Student: The target is a YunC family protein from Desulfonatronospira sp.: MEECGQVIIDGKTYRYVDFPTPRTKLLVIRGGKGILGCGYFNMSVAEKIDEALAIVRGVQSVEDMLEAEVRKVSPAARELGVTPGMTGRQAMQLMA

The starting nanobody, numbered sequentially along its chain, is: QVQLQESGGGLVQPGGSLRLSCAASGSTFDIINWGWYRQVPGKERELVATINDDDEKGFADSARGRFTISRGNAKNTVYLQMNNLKPEDTAVYYCWSFTRGSKKYSTWGQGTQVTVSS

Here is the predicted structure of the unmutated complex.
Amino acid sequence: MEECGQVIIDGKTYRYVDFPTPRTKLLVIRGGKGILGCGYFNMSVAEKIDEALAIVRGVQSVEDMLEAEVRKVSPAARELGVTPGMTGRQAMQLMA
Amino acid sequence: QVQLQESGGGLVQPGGSLRLSCAASGSTFDIINWGWYRQVPGKERELVATINDDDEKGFADSARGRFTISRGNAKNTVYLQMNNLKPEDTAVYYCWSFTRGSKKYSTWGQGTQVTVSS
């Protein structure tokens, strides 16, 4: 199973990590301006380093992440227009 | 089940304004996010603006500063106010909603044509 890959969102290619843990997965999609992360990501760290981070939860694949509800948004991601309640796909489009 | 109906599209001159409306019906209680997208023939749909239950708003670069998004008092209606319209804003505009509940799903409207030409 490949633990890194690429996904196409609106004609653009993004790198992602899909790494299995004993209980779930560590998932992240890298955009040009920020990242979409799973529940393991720490919002306080993102705030401290001024990272644009949007967090989704309950996801088992990159496809899940794109359809999932954004639950938390760092200040840098908010400046890009990312807000709670949007889909991961919308967040990636704003953080392209 | 949620159904969305857009209205307010039409022909407008460059520099003009247009207000799009989207009315939701059906099981609207669990809608947590609304959006407007647009599509030019031969291109993918692109996000224009979003608004959530707390009235927090997001805008694509193409819309920022010219468009505003708002919800009606009953929260079953979303508006897109488009000002200083340009020919490149010509597209079919789609209302979109995202529902949280026992099942998460999104819903699209049928679209309304906006044409900006001199």

Every structure and binding effect here is a computational prediction, not a measurement.

What does N33S/F59Y do in the first trial?

Tutor: It is predicted to bind more weakly. The binder's N33, in CDR1, lies against target G85 and M86 and hydrogen-bonds to Q90 and the G85 backbone. Its F59, in CDR2, only grazes target L80 and L94. Serine may be too short for those bonds, but the variant has no reliable placement, and neither substitution is isolated.

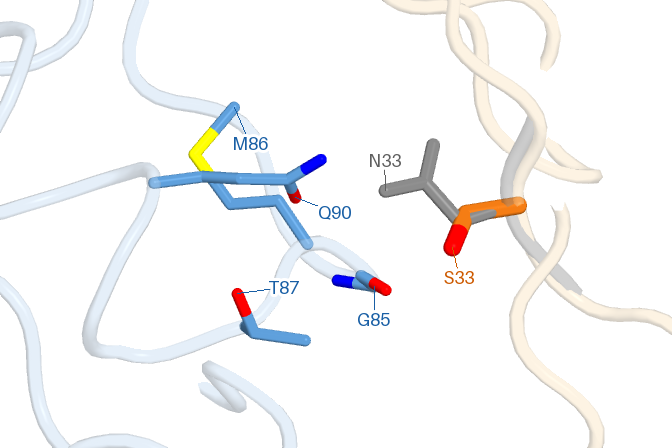
N33S on the parent's pose near target G85, M86 and Q90, with old side chain gray, new orange and target residues blue. Dashes in these pictures mark polar contacts in a single prediction; the text follows the consensus of the predictions, so the two can differ.

Student: And F59R/F98W?

Tutor: This underperforms in silico, with no dependable pose. The binder's F98, in CDR3, rests on target E69 and T87. Tryptophan might crowd them, or arginine's charge might suit the target's leucines poorly.

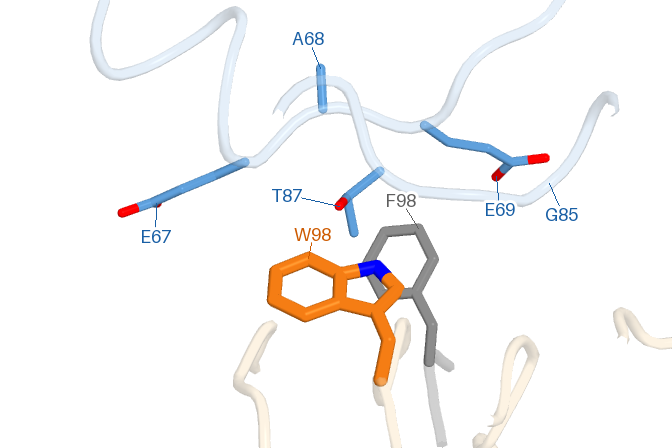
F98W beside target E69 and T87.

Student: What about F29S/F59L?

Tutor: The modelled interaction gets stronger, so this becomes the parent sequence. The contacts don't explain why: CDR1 position 29 has no consistent target contact with either residue, and L59 skims target L80 and L94 just as phenylalanine does.

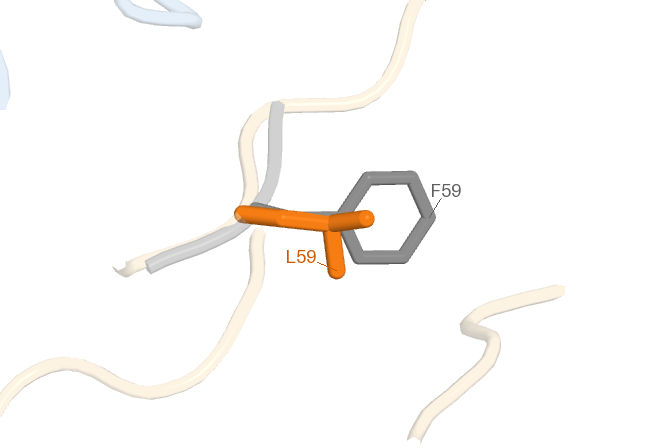
F59L, with no target residue close enough to draw.

Student: How does G58F/L59M fare?

Tutor: It is predicted to be very damaging, and its placement is uncertain. The binder's G58, in CDR2, brushes target G81. A ring may not fit where glycine has no side chain, though methionine could contribute too.

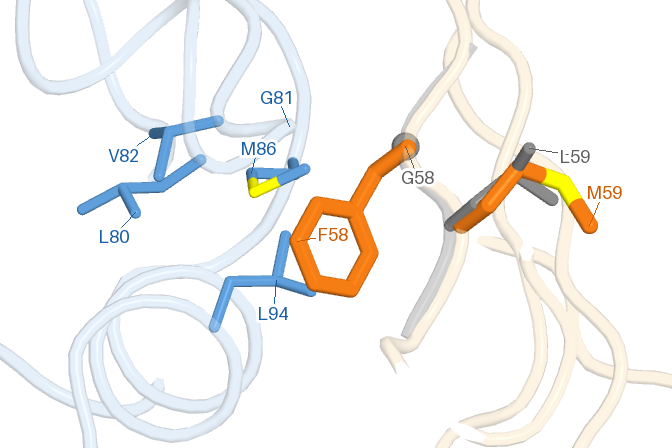
G58F/L59M on the parent's pose, near target L80, G81 and L94.

Student: What happens with E56Q?

Tutor: It is expected to enhance affinity, and joins the parent sequence. This CDR2 residue gives up its salt bridge to target R78 but stays against T83, while the backbone of binder K57 gains a hydrogen bond to R78. Perhaps the neutral amide lets the loop settle into a fit worth more than the charge pair.

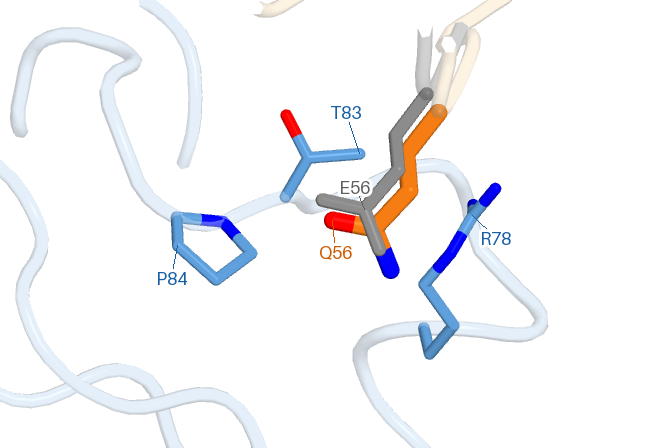
E56Q with target R78, T83 and P84.

Student: Next is K57R/F98T.

Tutor: That is predicted to bind far more weakly, with no trustworthy pose. Arginine could in principle keep K57's backbone bond to target R78, whereas threonine offers much less surface than F98 to target E69 and T87. Losing the ring is a plausible, unproven cause.

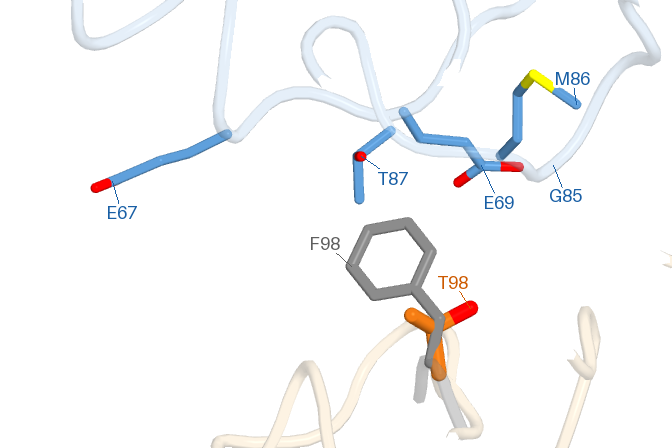
F98T near target E69, M86 and T87.

Student: And Q56Y?

Tutor: The modelled interaction gets much weaker. Tyrosine still meets target T83, but the binder loses both K57's bond to R78 and T50's contact with M86. The bulky ring seems to unseat neighbouring parts of CDR2.

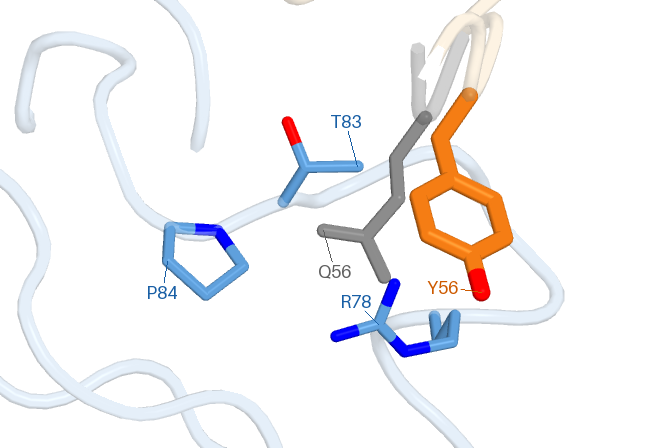
Q56Y beside target R78, T83 and P84.

Student: What does G58D do?

Tutor: It is expected to reduce affinity sharply, and no convincing pose emerges. Aspartate adds bulk and charge where glycine approaches target G81. Together with the phenylalanine variant, this suggests a need for very little volume, or for glycine's backbone flexibility.

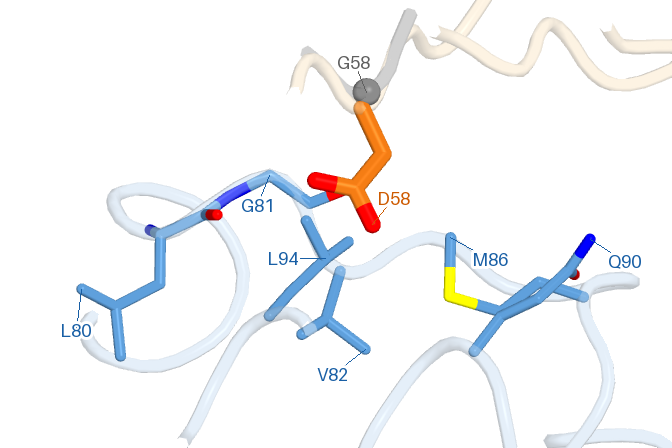
G58D on the parent's pose, near target L80, G81 and M86.

Student: How about N33V?

Tutor: It underperforms badly in silico, leaving the placement unclear. In this parent, N33 nestles against target G85 and M86. Valine is similar in size but branched and nonpolar, so asparagine's shape or polarity probably matters.

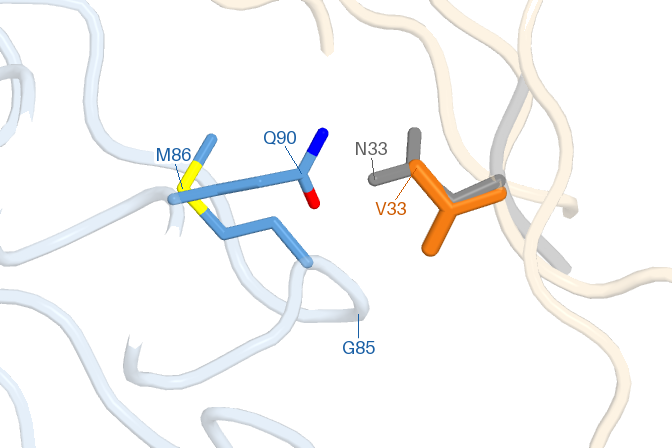
N33V among target G85, M86 and Q90.

Student: What comes of R100Y?

Tutor: The prediction is much weaker binding, with no settled pose. The binder's R100, in CDR3, forms a salt bridge with target E69. Neutral tyrosine cannot replace that charge pair, which likely helps anchor the loop.

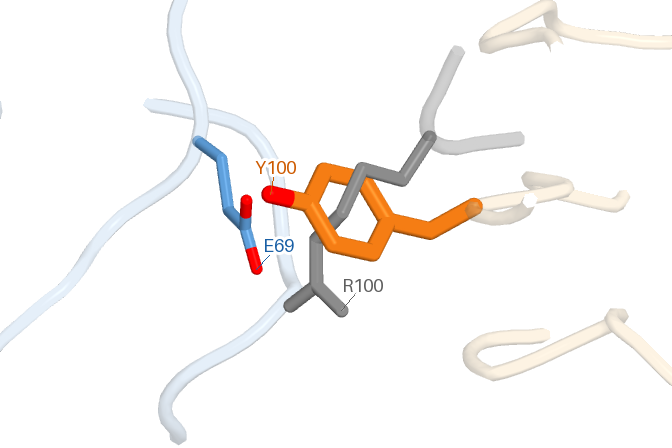
R100Y next to target E69.

Student: And N33W?

Tutor: This is predicted to be severely damaging, and the binder cannot be placed reliably. Tryptophan is probably too large for asparagine's spot against target G85 and M86. Smaller, branched and larger replacements all lose, although serine comes with a second substitution.

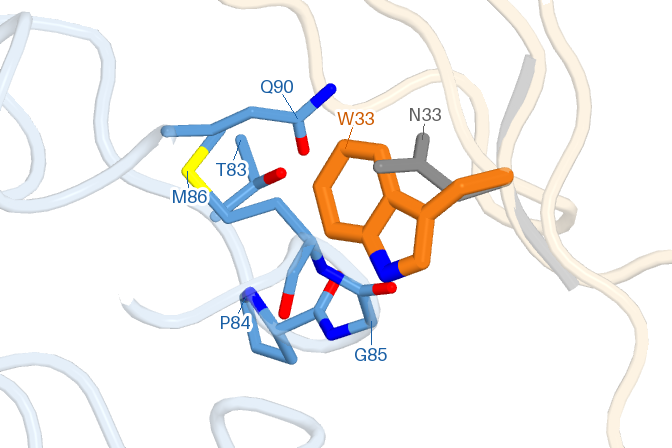
N33W on the parent's pose, near target G85, M86 and Q90.

Student: What about L59F/F98L?

Tutor: It is expected to reduce affinity. Position 59 still only skirts target L80 and L94. L98 keeps target T87 but loses E69, and the binder's K104 trades its packing and salt bridge with E69 for a hydrogen bond to the E67 backbone, also leaving R71's vicinity. The weaker hold on E69 may be responsible, but restoring F59 could matter too.

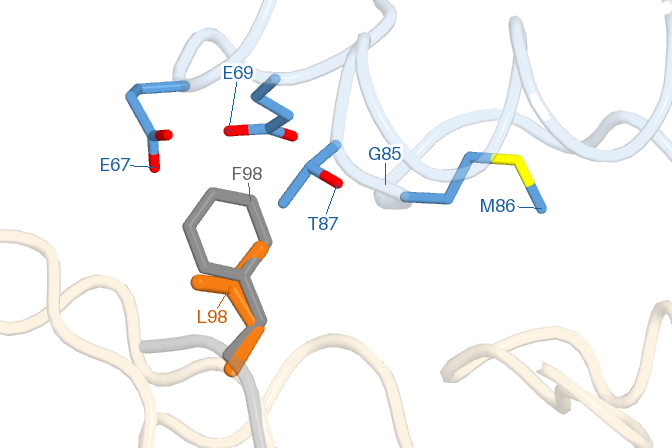
F98L with target E67, E69 and T87.

Student: How does G58V/L59Y turn out?

Tutor: The modelled interaction becomes far weaker, and the binder adopts a different pose. V58 now presses on target M86 and Q90 instead of brushing G81, and Y59's backbone hydrogen-bonds to Q90. These contacts may reflect displacement, again consistent with little room at position 58.

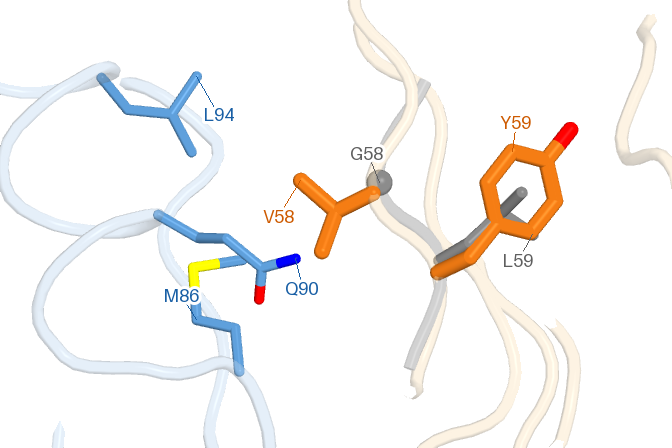
G58V/L59Y near target M86, Q90 and L94, with the old binder laid onto the new pose.

Student: And K57T/K104Y?

Tutor: This outperforms the parent sequence in silico and replaces it. T57 keeps the backbone bond to target R78. In CDR3, K104 pairs with target E69 but sits near the positive R71; Y104 lies against A68 and E69 and hydrogen-bonds to E69. More packing with less repulsion could explain the gain, though threonine may share the credit.

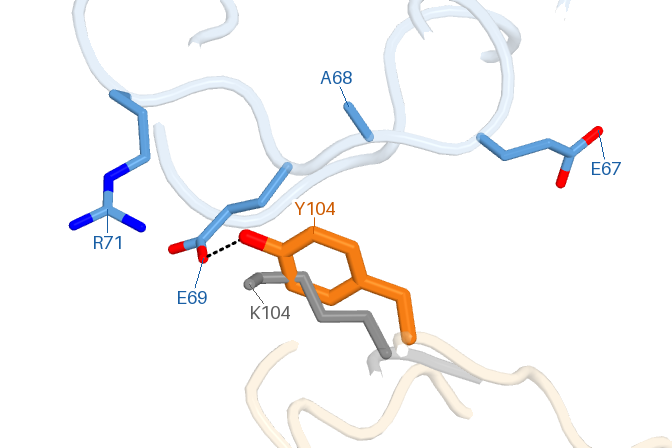
K104Y beside target A68, E69 and R71.

Student: What does T50L do?

Tutor: It is predicted to bind more weakly. In CDR2, T50 touches target M86, and leucine reaches Q90 as well. However, Q90 loses its hydrogen bond with binder N33 and its contact with framework L47. The larger side chain appears to displace more useful partners.

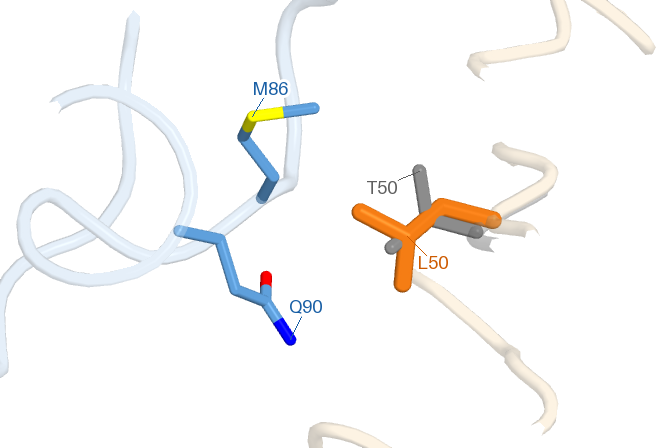
T50L against target M86 and Q90.

Student: What about N52K?

Tutor: A steep drop in affinity is expected, with no credible pose. The binder's N52, in CDR2, hydrogen-bonds to the backbone of target P84. Long, charged lysine probably cannot reproduce that short-range geometry.

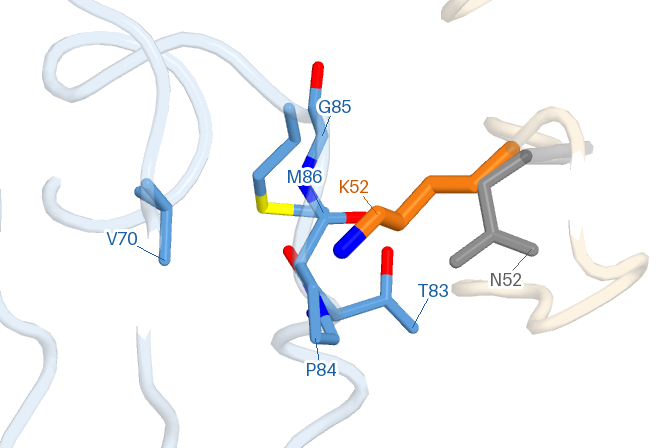
N52K on the parent's pose, near target T83, P84 and G85.

Student: And I32V/L59V?

Tutor: This underperforms in silico. In CDR1, I32 leans on target E69, whereas the shorter valine only grazes E69 and G85. Position 59 stays in marginal contact with target L94. Binder F98 gains target A68, but T50 loses M86. Looser packing may be the cost, from either substitution or both.

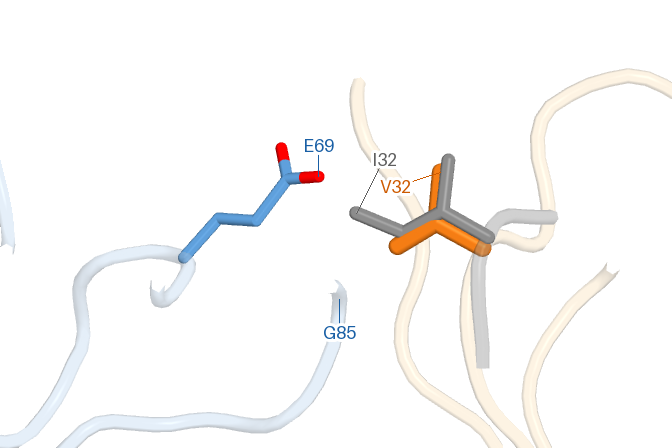
I32V near target E69 and G85.

Student: What happens with F98Y/Y104K?

Tutor: The pair is predicted to be highly damaging. F98 spans target E69, M86 and T87, but Y98 retains only T87. K104 loses tyrosine's contacts with A68 and E69 and sits near R71 without regaining its salt bridge. Binder R100 adds packing against E69, apparently too little to compensate.

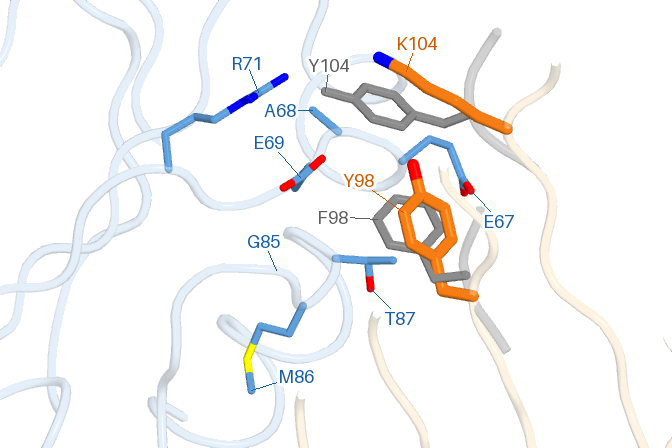
F98Y/Y104K near target A68, E69, R71 and T87.

Student: Which design comes out best overall?

Tutor: The one carrying F29S/E56Q/K57T/F59L/K104Y. It is predicted to bind far more tightly than the start, with moderate confidence in its interface.

Its sequence is: QVQLQESGGGLVQPGGSLRLSCAASGSTSDIINWGWYRQVPGKERELVATINDDDQTGLADSARGRFTISRGNAKNTVYLQMNNLKPEDTAVYYCWSFTRGSKYYSTWGQGTQVTVSS

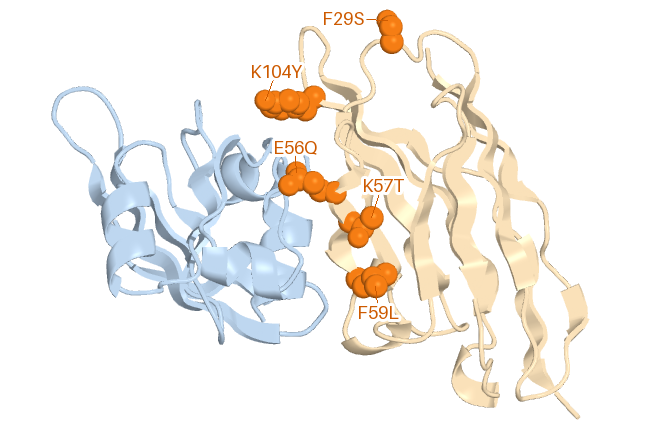
The final complex, target pale blue and binder pale orange, with side chains that differ from the start as orange spheres.

Student: So what does this target want from a binder?

Tutor: Around target E69, the predictions favor positive R100 for the salt bridge, with I32, F98 and Y104 for packing and tyrosine's hydrogen bond. Every variant replacing F98 loses, though always alongside another substitution.

Along target T83 to M86, they favor compact polar residues on the binder: N33, T50 and N52, with neutral Q56 and a backbone bond from position 57 to target R78. Glycine fares best at 58. Leucine at 59 accompanies a gain but makes little contact.

The binder's Y37, L47 and W96 also engage target Q90, with L47 reaching L94 and W96 reaching T87, but no trial varies them.

The predictions argue against adding bulk at binder positions 33, 50, 52, 56 and 58, removing R100's charge, or accepting a new contact that displaces the existing ones around target Q90 and E69.